# Reshaping a minibinder for a mycobacterial DUF4352 domain-containing protein

The binder covers a surface where an exposed loop runs beside a short helical stretch, mixing nonpolar side chains with polar groups and accessible backbone. This surface belongs to a DUF4352 domain-containing protein from Mycobacteriaceae. All structures and outcomes here are computed, and none reflects a measured affinity.

Target sequence: MITKVLLPLGFITSLLSACGGGGPSESHPTLIHVGGTGGGAETKVVTAQDGEPGAVGQQVHDGDLAFVVTRVSDAGTVGDVANPALQASATGTFVVVHLEVLNLGQGMRSFLGDEQKLKDATGKEYAPDSMANILARNAEQLEPGAELGPGAQKRSVLVYDVPRGTVPKEIDLHSDYNSKGTRVVLG

Starting binder sequence: MSEETRRRYERLARELFPDPEDRERAMDIIEIIARVAGESEPLDDEMIEKIYEFAKKKVEEFKNQ

Predicted complex (target, then binder):
């Protein structure tokens, strides 16, 4: 009696799992894949041209790392909605930048959130809020650590506490502390 | 968290939170955040300072509810 219930659940679960989020069997670490909603055909990410800043949704490169900024949003708070001790509130407002990071190199690489600068429409630069980054990463259950093995891809989040009314313009993304960096226009 | 790391946090907490009720609440917050932060980043002196400033802000928020 109990064994027959598992067959229908397994079939429904596999369909819903494909719709509800990427499983490990869907990911291949050769190119940045920004998964389509609802299991639609996945579109290859367009790479920005040399000497031009990228746009949200475009792949950019710095050294051995590739990046795609996937979403830019605003928030008053970040963190675990169920646990106030794991929430941060902005002094101004949070600009929340979601991105994918891919290691195209042959060796271990690190992506350090603190080095990624946001620039607003007036040209002022902001460093990420380290505590907000940690709490947002925890709430989203993103992979811990800065390291990516060869061909590995990870999701990341960068949170910036900026004055209210600040207009985010671009983000400077770096593969290394002293790298040239690459720019993505946010809006 | 190691026992050595906990003792370090407790010494600093006594300096920053002289009221024992404030200190107890701060230590609860610090323990949670240090665990979460340590899973993602090294806990150097700069990060520890940020964790304590965060805990101070949280204690003040609870008192001003």
């Amino acid at each position: 009696m109990i064994t027959k219930v598992l067959l229908p659940l397994g079939f429904i679960t596999s369909l819903l799992s494909a719709c509800g989020g990427g499983g490990p069997s869907e990911s291949h670490p050769t190119l940045i894949h920004v998964g389509g909603t609802g299991g639609g055909a996945e579109t290859k990410v367009v790479t920005a041209q040399d000497g031009e800043p990228g746009a949200v949704g475009q792949q950019v490169h710095d050294g051995d790392l590739a990046f795609v900024v996937t979403r830019v949003s605003d928030a008053g708070t970040v963190g675990d909605v169920a646990n106030p001790a794991l929430q941060a509130s902005a002094t101004g407002t949070f600009v929340v930048v979601h991105l994918e990071v891919l290691n195209l190199g042959q060796g271990m690489r690190s992506f350090l959130g603190d080095e990624q600068k946001l620039k607003d429409a007036t040209g002022k630069e902001y460093a990420p809020d380290s505590m907000a980054n940690i709490l947002a990463r925890n709430a989203e259950q993103l992979e811990p650590g800065a390291e990516l093995g060869p061909g590995a891809q990870k999701r990341s989040v960068l949170v910036y506490d900026v004055p209210r009314g600040t207009v985010p313009k671009e983000i400077d993304l770096h593969s290394d502390y002293n790298s040239k960096g690459t720019r993505v226009v946010l809006g | 968290m190691s026992e050595e790391t906990r003792r370090r946090y407790e010494r600093l907490a006594r300096e920053l939170f002289p009221d024992p009720e404030d200190r107890e609440r701060a230590m609860d917050i610090i323990e949670i955040i240090a665990r979460v932060a340590g899973e993602s980043e090294p806990l150097d002196d700069e990060m520890i300072e940020k964790i304590y400033e965060f805990a101070k802000k949280k204690v003040e928020e609870f008192k001003n509810q």

The 65-residue binder sets its second and third helices against the target's P84–A88 loop and its helical residues from S130 to N138. Each step changes the running best and is compared with it. Changes always refer to binder residues.

1. What happens when E39H in a loop is combined with I51F in helix 3? Predicted binding stays about the same, so neither is kept. E39 only grazes the target's P144 and G145, and histidine finds no lasting partner. Phenylalanine rests on the target's M131 as isoleucine did, suggesting room for either nonpolar shape, while the binder's I33 loses contact with the target's L86.

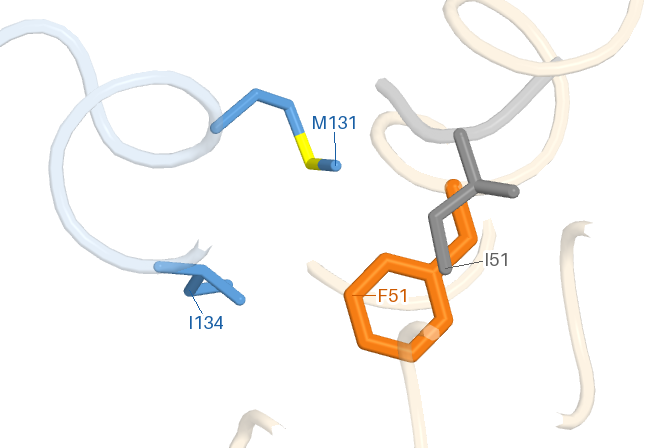
I51F beside target M131 and I134, with the old side chain gray, the new one orange and target residues blue. Here and below, any dashes link polar atoms that lie close in one sampled model; only those that persist from model to model count as bonds in the text.

2. How does A37S in helix 2 fare? It is predicted to leave binding essentially unchanged, and alanine stays. Both small side chains sit against the target's I134, so the added hydroxyl seems tolerated. The binder's I33 again slips off the target's L86.

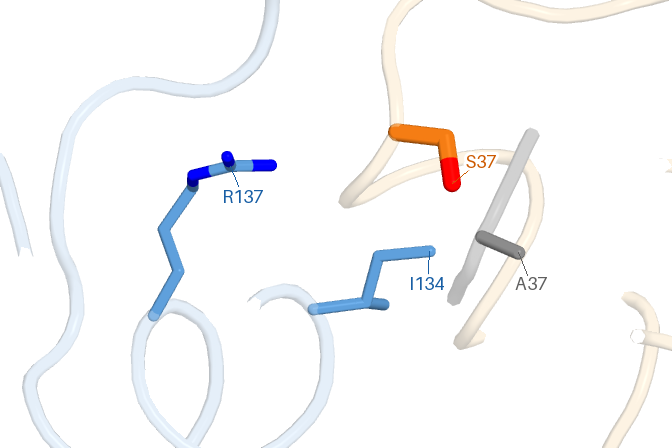
A37S with target I134 and R137.

3. What does K57H do in helix 3? Predicted binding hardly moves, and the change is dropped. Neither lysine nor histidine holds a steady contact with the target, which may explain the indifference.

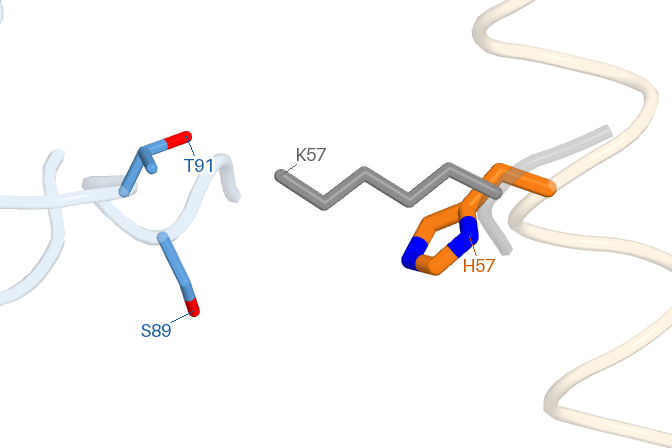
K57H with target S89 and T91.

4. What follows from pairing E39D in the loop with K58L in helix 3? The pair is predicted to diminish binding sharply and is discarded. K58 had hydrogen-bonded to the backbone of the target's P84 and Q87, which leucine's side chain cannot do. That loss is a likelier cause than shortening the peripheral E39, but the changes come together and the new complex cannot be placed reliably.

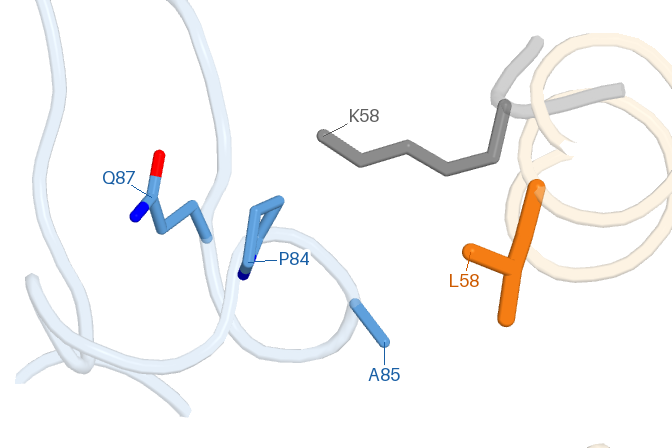
K58L with target P84, A85 and Q87.

5. What is the effect of F54V in helix 3? It is predicted to diminish binding, so phenylalanine remains. The ring spans the target's Q87, A88, M131 and L135, bridging loop and helix, whereas valine only brushes M131. The binder's I33 also loses the target's L86. Valine is probably too small to fill this space.

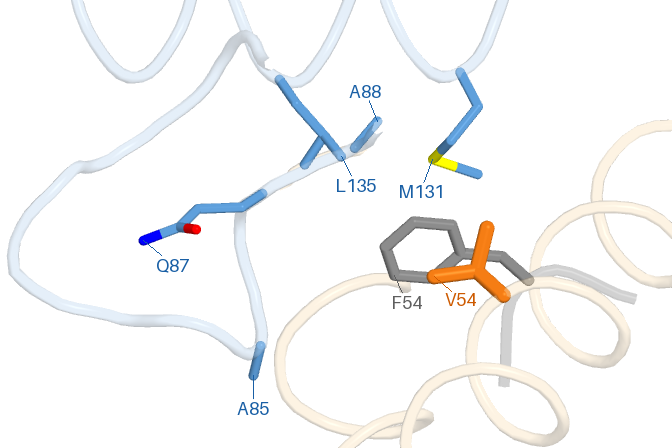
F54V with target A85, Q87, A88, M131 and L135.

6. How do E39R and K58S work together? They are predicted to diminish binding, and both are set aside. The modelled pose is too uncertain to show new contacts. Serine can hydrogen-bond, but may be too short to reach the target backbone as K58 does. The charge reversal at binder position 39 could also contribute.

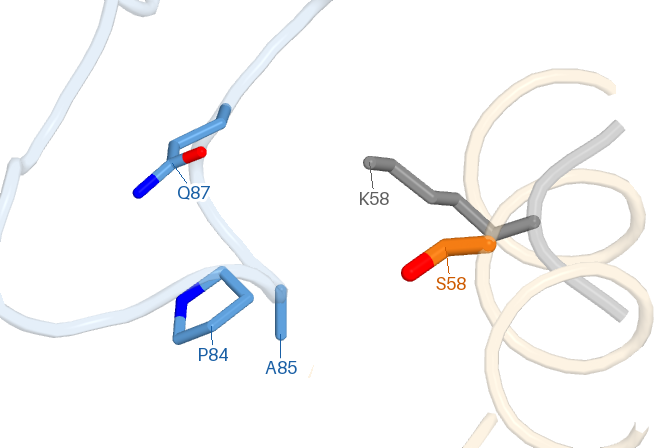
K58S with target P84, A85 and Q87.

7. What comes of F62L near the end of helix 3? This change is predicted to boost binding and enters the running best. Neither residue touches the target steadily at this step, so the contacts do not explain the gain. The binder's I33 loses the target's L86 here too, suggesting that this contact is a poor guide to outcomes.

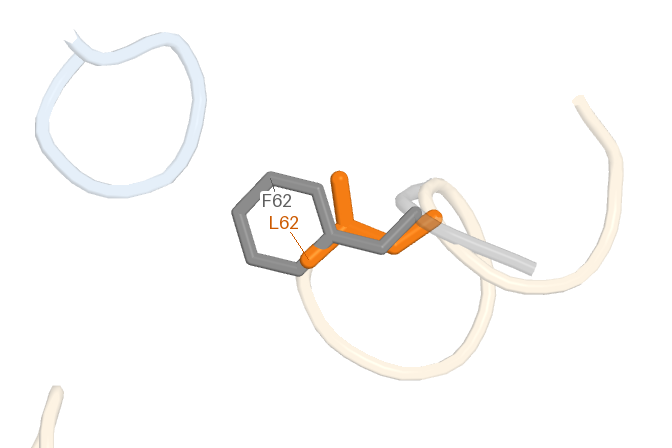
F62L, with the old binder laid onto the new pose and no target residue close enough to draw.

8. What does E41D do in the loop between helices 2 and 3? It makes little difference to predicted binding and is not retained. Glutamate just reaches the target's L112, while the shorter aspartate keeps the charge but has no stable contact. There seems to be little to lose at this edge.

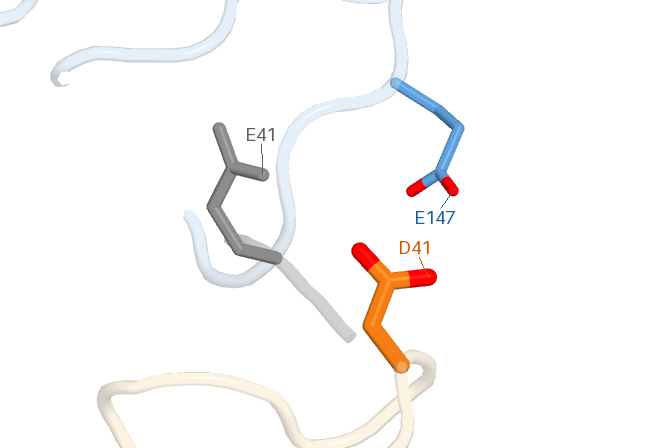
E41D with target E147, the old binder laid onto the new pose.

9. And S40A, in the same loop? Binding is predicted to hold level, so serine stays. Its hydrogen bond to the target's R137 gives way to glancing contacts with L112, R137, G145 and A146. The bond may be worth little here, where water can compete for it.

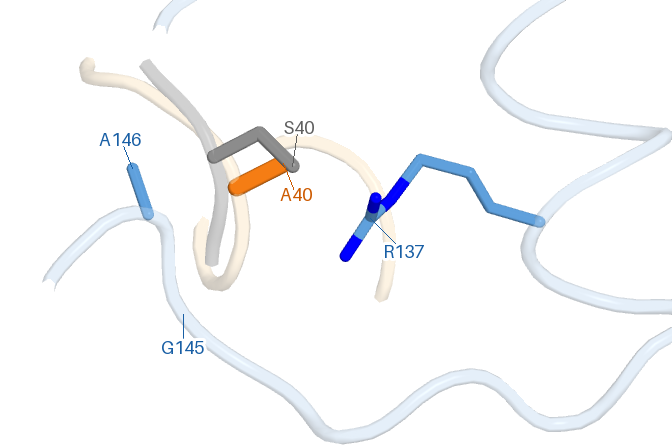
S40A with target R137, G145 and A146.

10. What happens with I32S and V36M, both in helix 2? Together they are predicted to boost binding, and both carry forward. Serine only skims the target's L86, where isoleucine nestled. Methionine keeps valine's contacts with the target's I134 and N138 and the backbone hydrogen bond to R137, though packing against R137 is lost, as is the binder I33 contact with I134. Flexible methionine may fit this surface better, but the contacts show no clear gain and neither change can be credited alone.

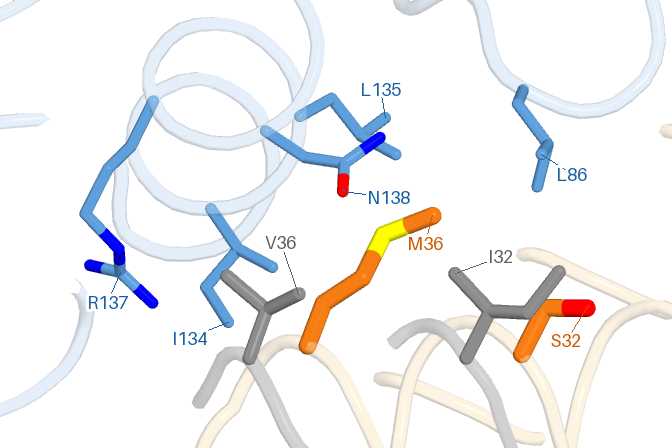
V36M and I32S with target L86, I134, L135, R137 and N138.

11. What do A13V and L16E bring to helix 1? The prediction is a boost in binding, and both join the running best. Neither position has a steady target contact before or after. An indirect effect on how the binder's helices sit together is possible, but the interface offers no explanation.

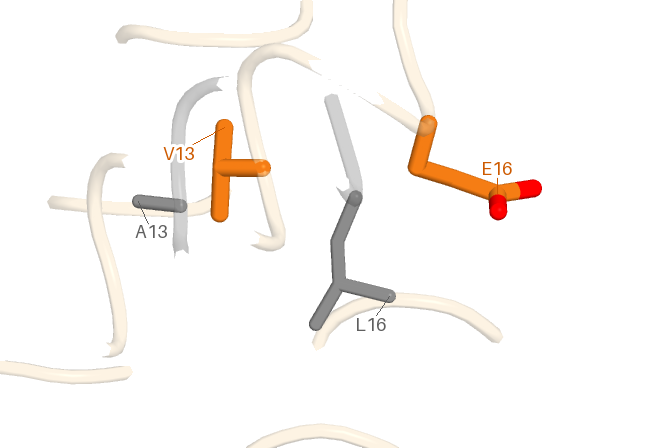
A13V and L16E, with no target residue close enough to draw.

12. How does the binder respond to I33H in helix 2 with F54Y in helix 3? They are predicted to diminish binding greatly, so the running best stands. I33 had lain against the target's L86, M131 and L135, sharing the last two with F54. Both changes bring polar groups to this greasy patch, where burying them could be costly. No dependable pose emerges to separate their effects.

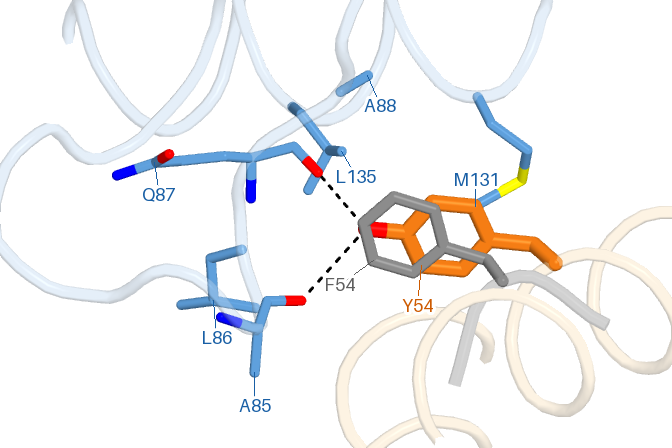
F54Y with target A85, L86, Q87, A88, M131 and L135.

13. What does A37S do in the present running best? Once more, predicted binding is about level and alanine stays. Serine keeps the contact with the target's I134 and adds a backbone hydrogen bond to R137, while the binder's I33 leaves the target's L86. The extra bond brings no evident net benefit.

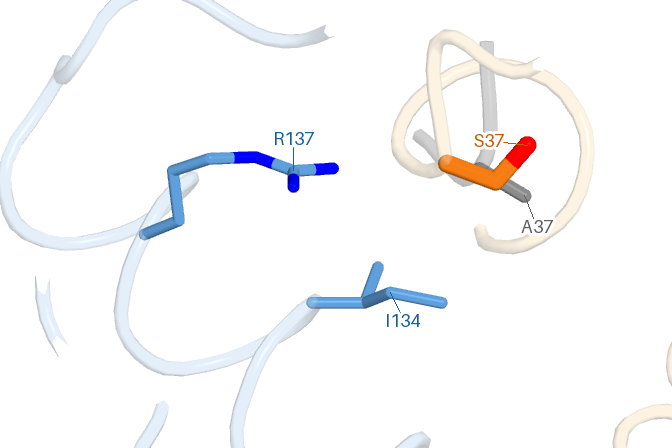
A37S with target I134 and R137.

14. How does Y52F in helix 3 turn out? No appreciable shift in binding is predicted, and tyrosine is retained. Neither ring engages the target consistently, so the interface appears to have no use for this hydroxyl.

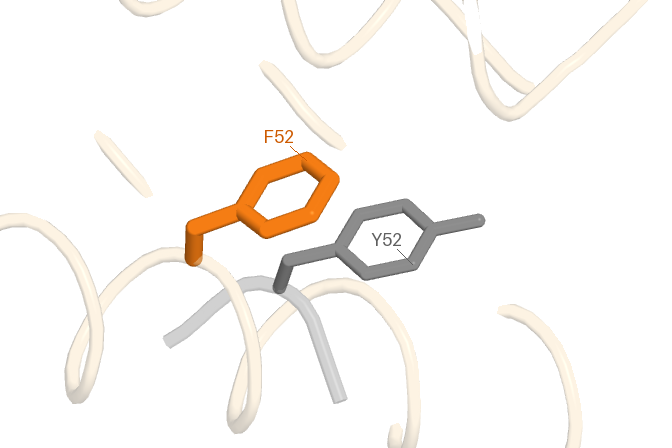
Y52F, with no target residue close enough to draw.

15. What if F54Y is paired with S32A in helix 2? Predicted binding remains much the same, and neither is adopted. Alanine loosens serine's current contact with the target's L86, which the binder's I33 also loses. Tyrosine still covers the target's M131 and L135, and trades packing on Q87 and A88 for hydrogen bonds to the backbone of A85 and Q87. Since tyrosine can be accommodated, I33H becomes the likelier source of trouble in step 12.

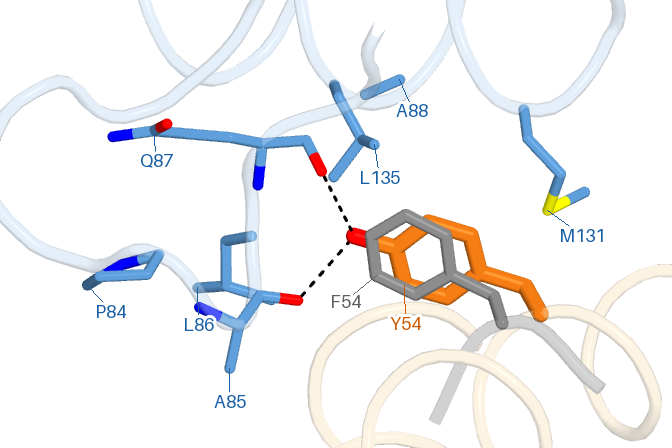
F54Y with target P84, A85, L86, Q87, A88, M131 and L135.

16. What is the result of M36E in helix 2? It is predicted to diminish binding, so methionine stays. In the running best, M36 also reaches the target's L86. Glutamate loses that contact while keeping those with I134 and N138 and the backbone bond to R137. A charge beside these nonpolar side chains is probably unfavorable, even with the target's positive R137 nearby.

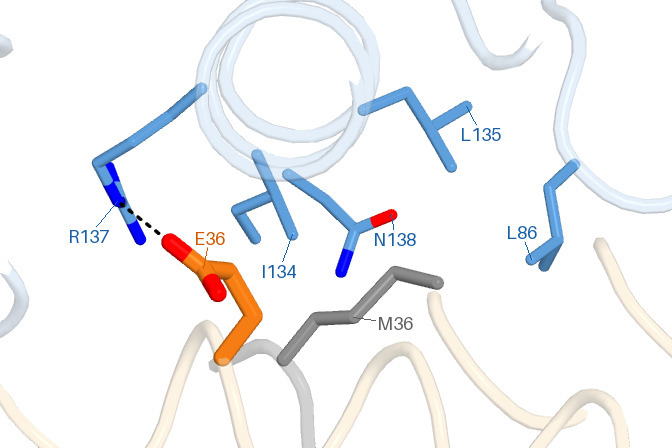
M36E with target L86, I134, L135, R137 and N138.

17. What do I33L in helix 2 and K58H in helix 3 do together? They are predicted to diminish binding steeply and are not kept. Leucine preserves isoleucine's contacts with the target's L86, M131 and L135. Histidine leans on the target's P84 and A85 but loses lysine's backbone hydrogen bonds, and the binder's L62 loses a contact it now has with A85. This points toward K58H, although leucine's different shape may also matter.

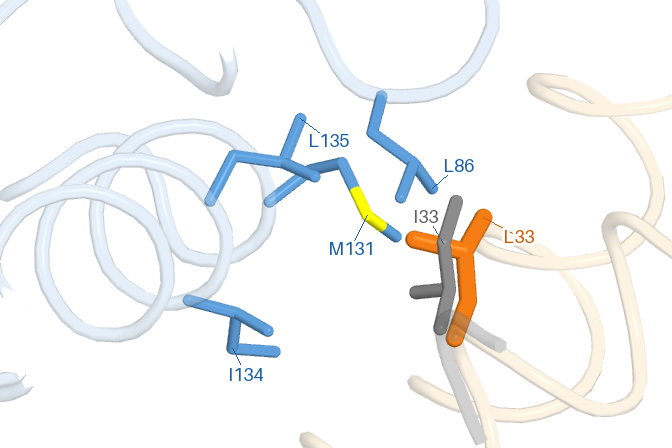
I33L with target L86, M131, I134 and L135.

The best design overall carries A13V, L16E, I32S, V36M and F62L. It is predicted to bind far better than the start, with a confidently modelled interface.

Final binder sequence: MSEETRRRYERLVREEFPDPEDRERAMDIIESIARMAGESEPLDDEMIEKIYEFAKKKVEELKNQ

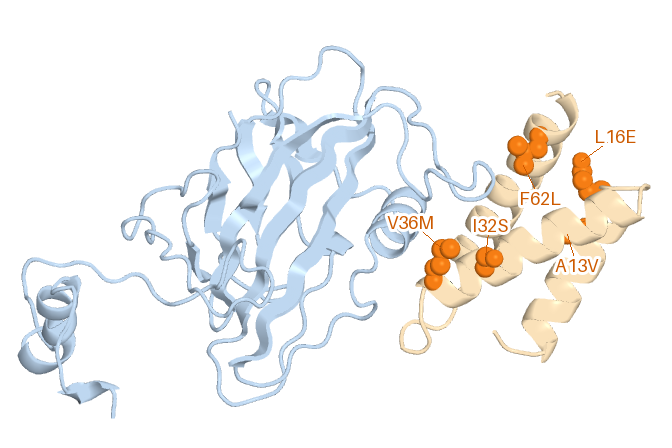
The final complex, with the target pale blue, the binder pale orange and side chains that differ from the start shown as orange spheres.

For this target, the predictions favor a nonpolar center made of binder I33, M36 and a large aromatic residue at position 54, covering the target's L86, M131, I134 and L135. Phenylalanine suits position 54, and tyrosine appears tolerable. Around this center, a small residue at binder position 37 and nonpolar M47 meet the target's I134, while a nonpolar residue at 51 meets M131. Binder I29 and L62 rest on the target's A85, and K50 hydrogen-bonds to its S130.

They also favor lysine at binder position 58, long enough to donate hydrogen bonds to the backbone of the target's P84 and Q87. Every replacement fares worse, though each comes with a second change. The choices to avoid are a small residue at 54, a negative charge at 36 and, probably, a polar ring at 33. Binder positions 40, 41, 52 and 57 tolerate the changes tried, and the predicted gains at 62 and in helix 1 suggest that residues without a steady target contact can still matter.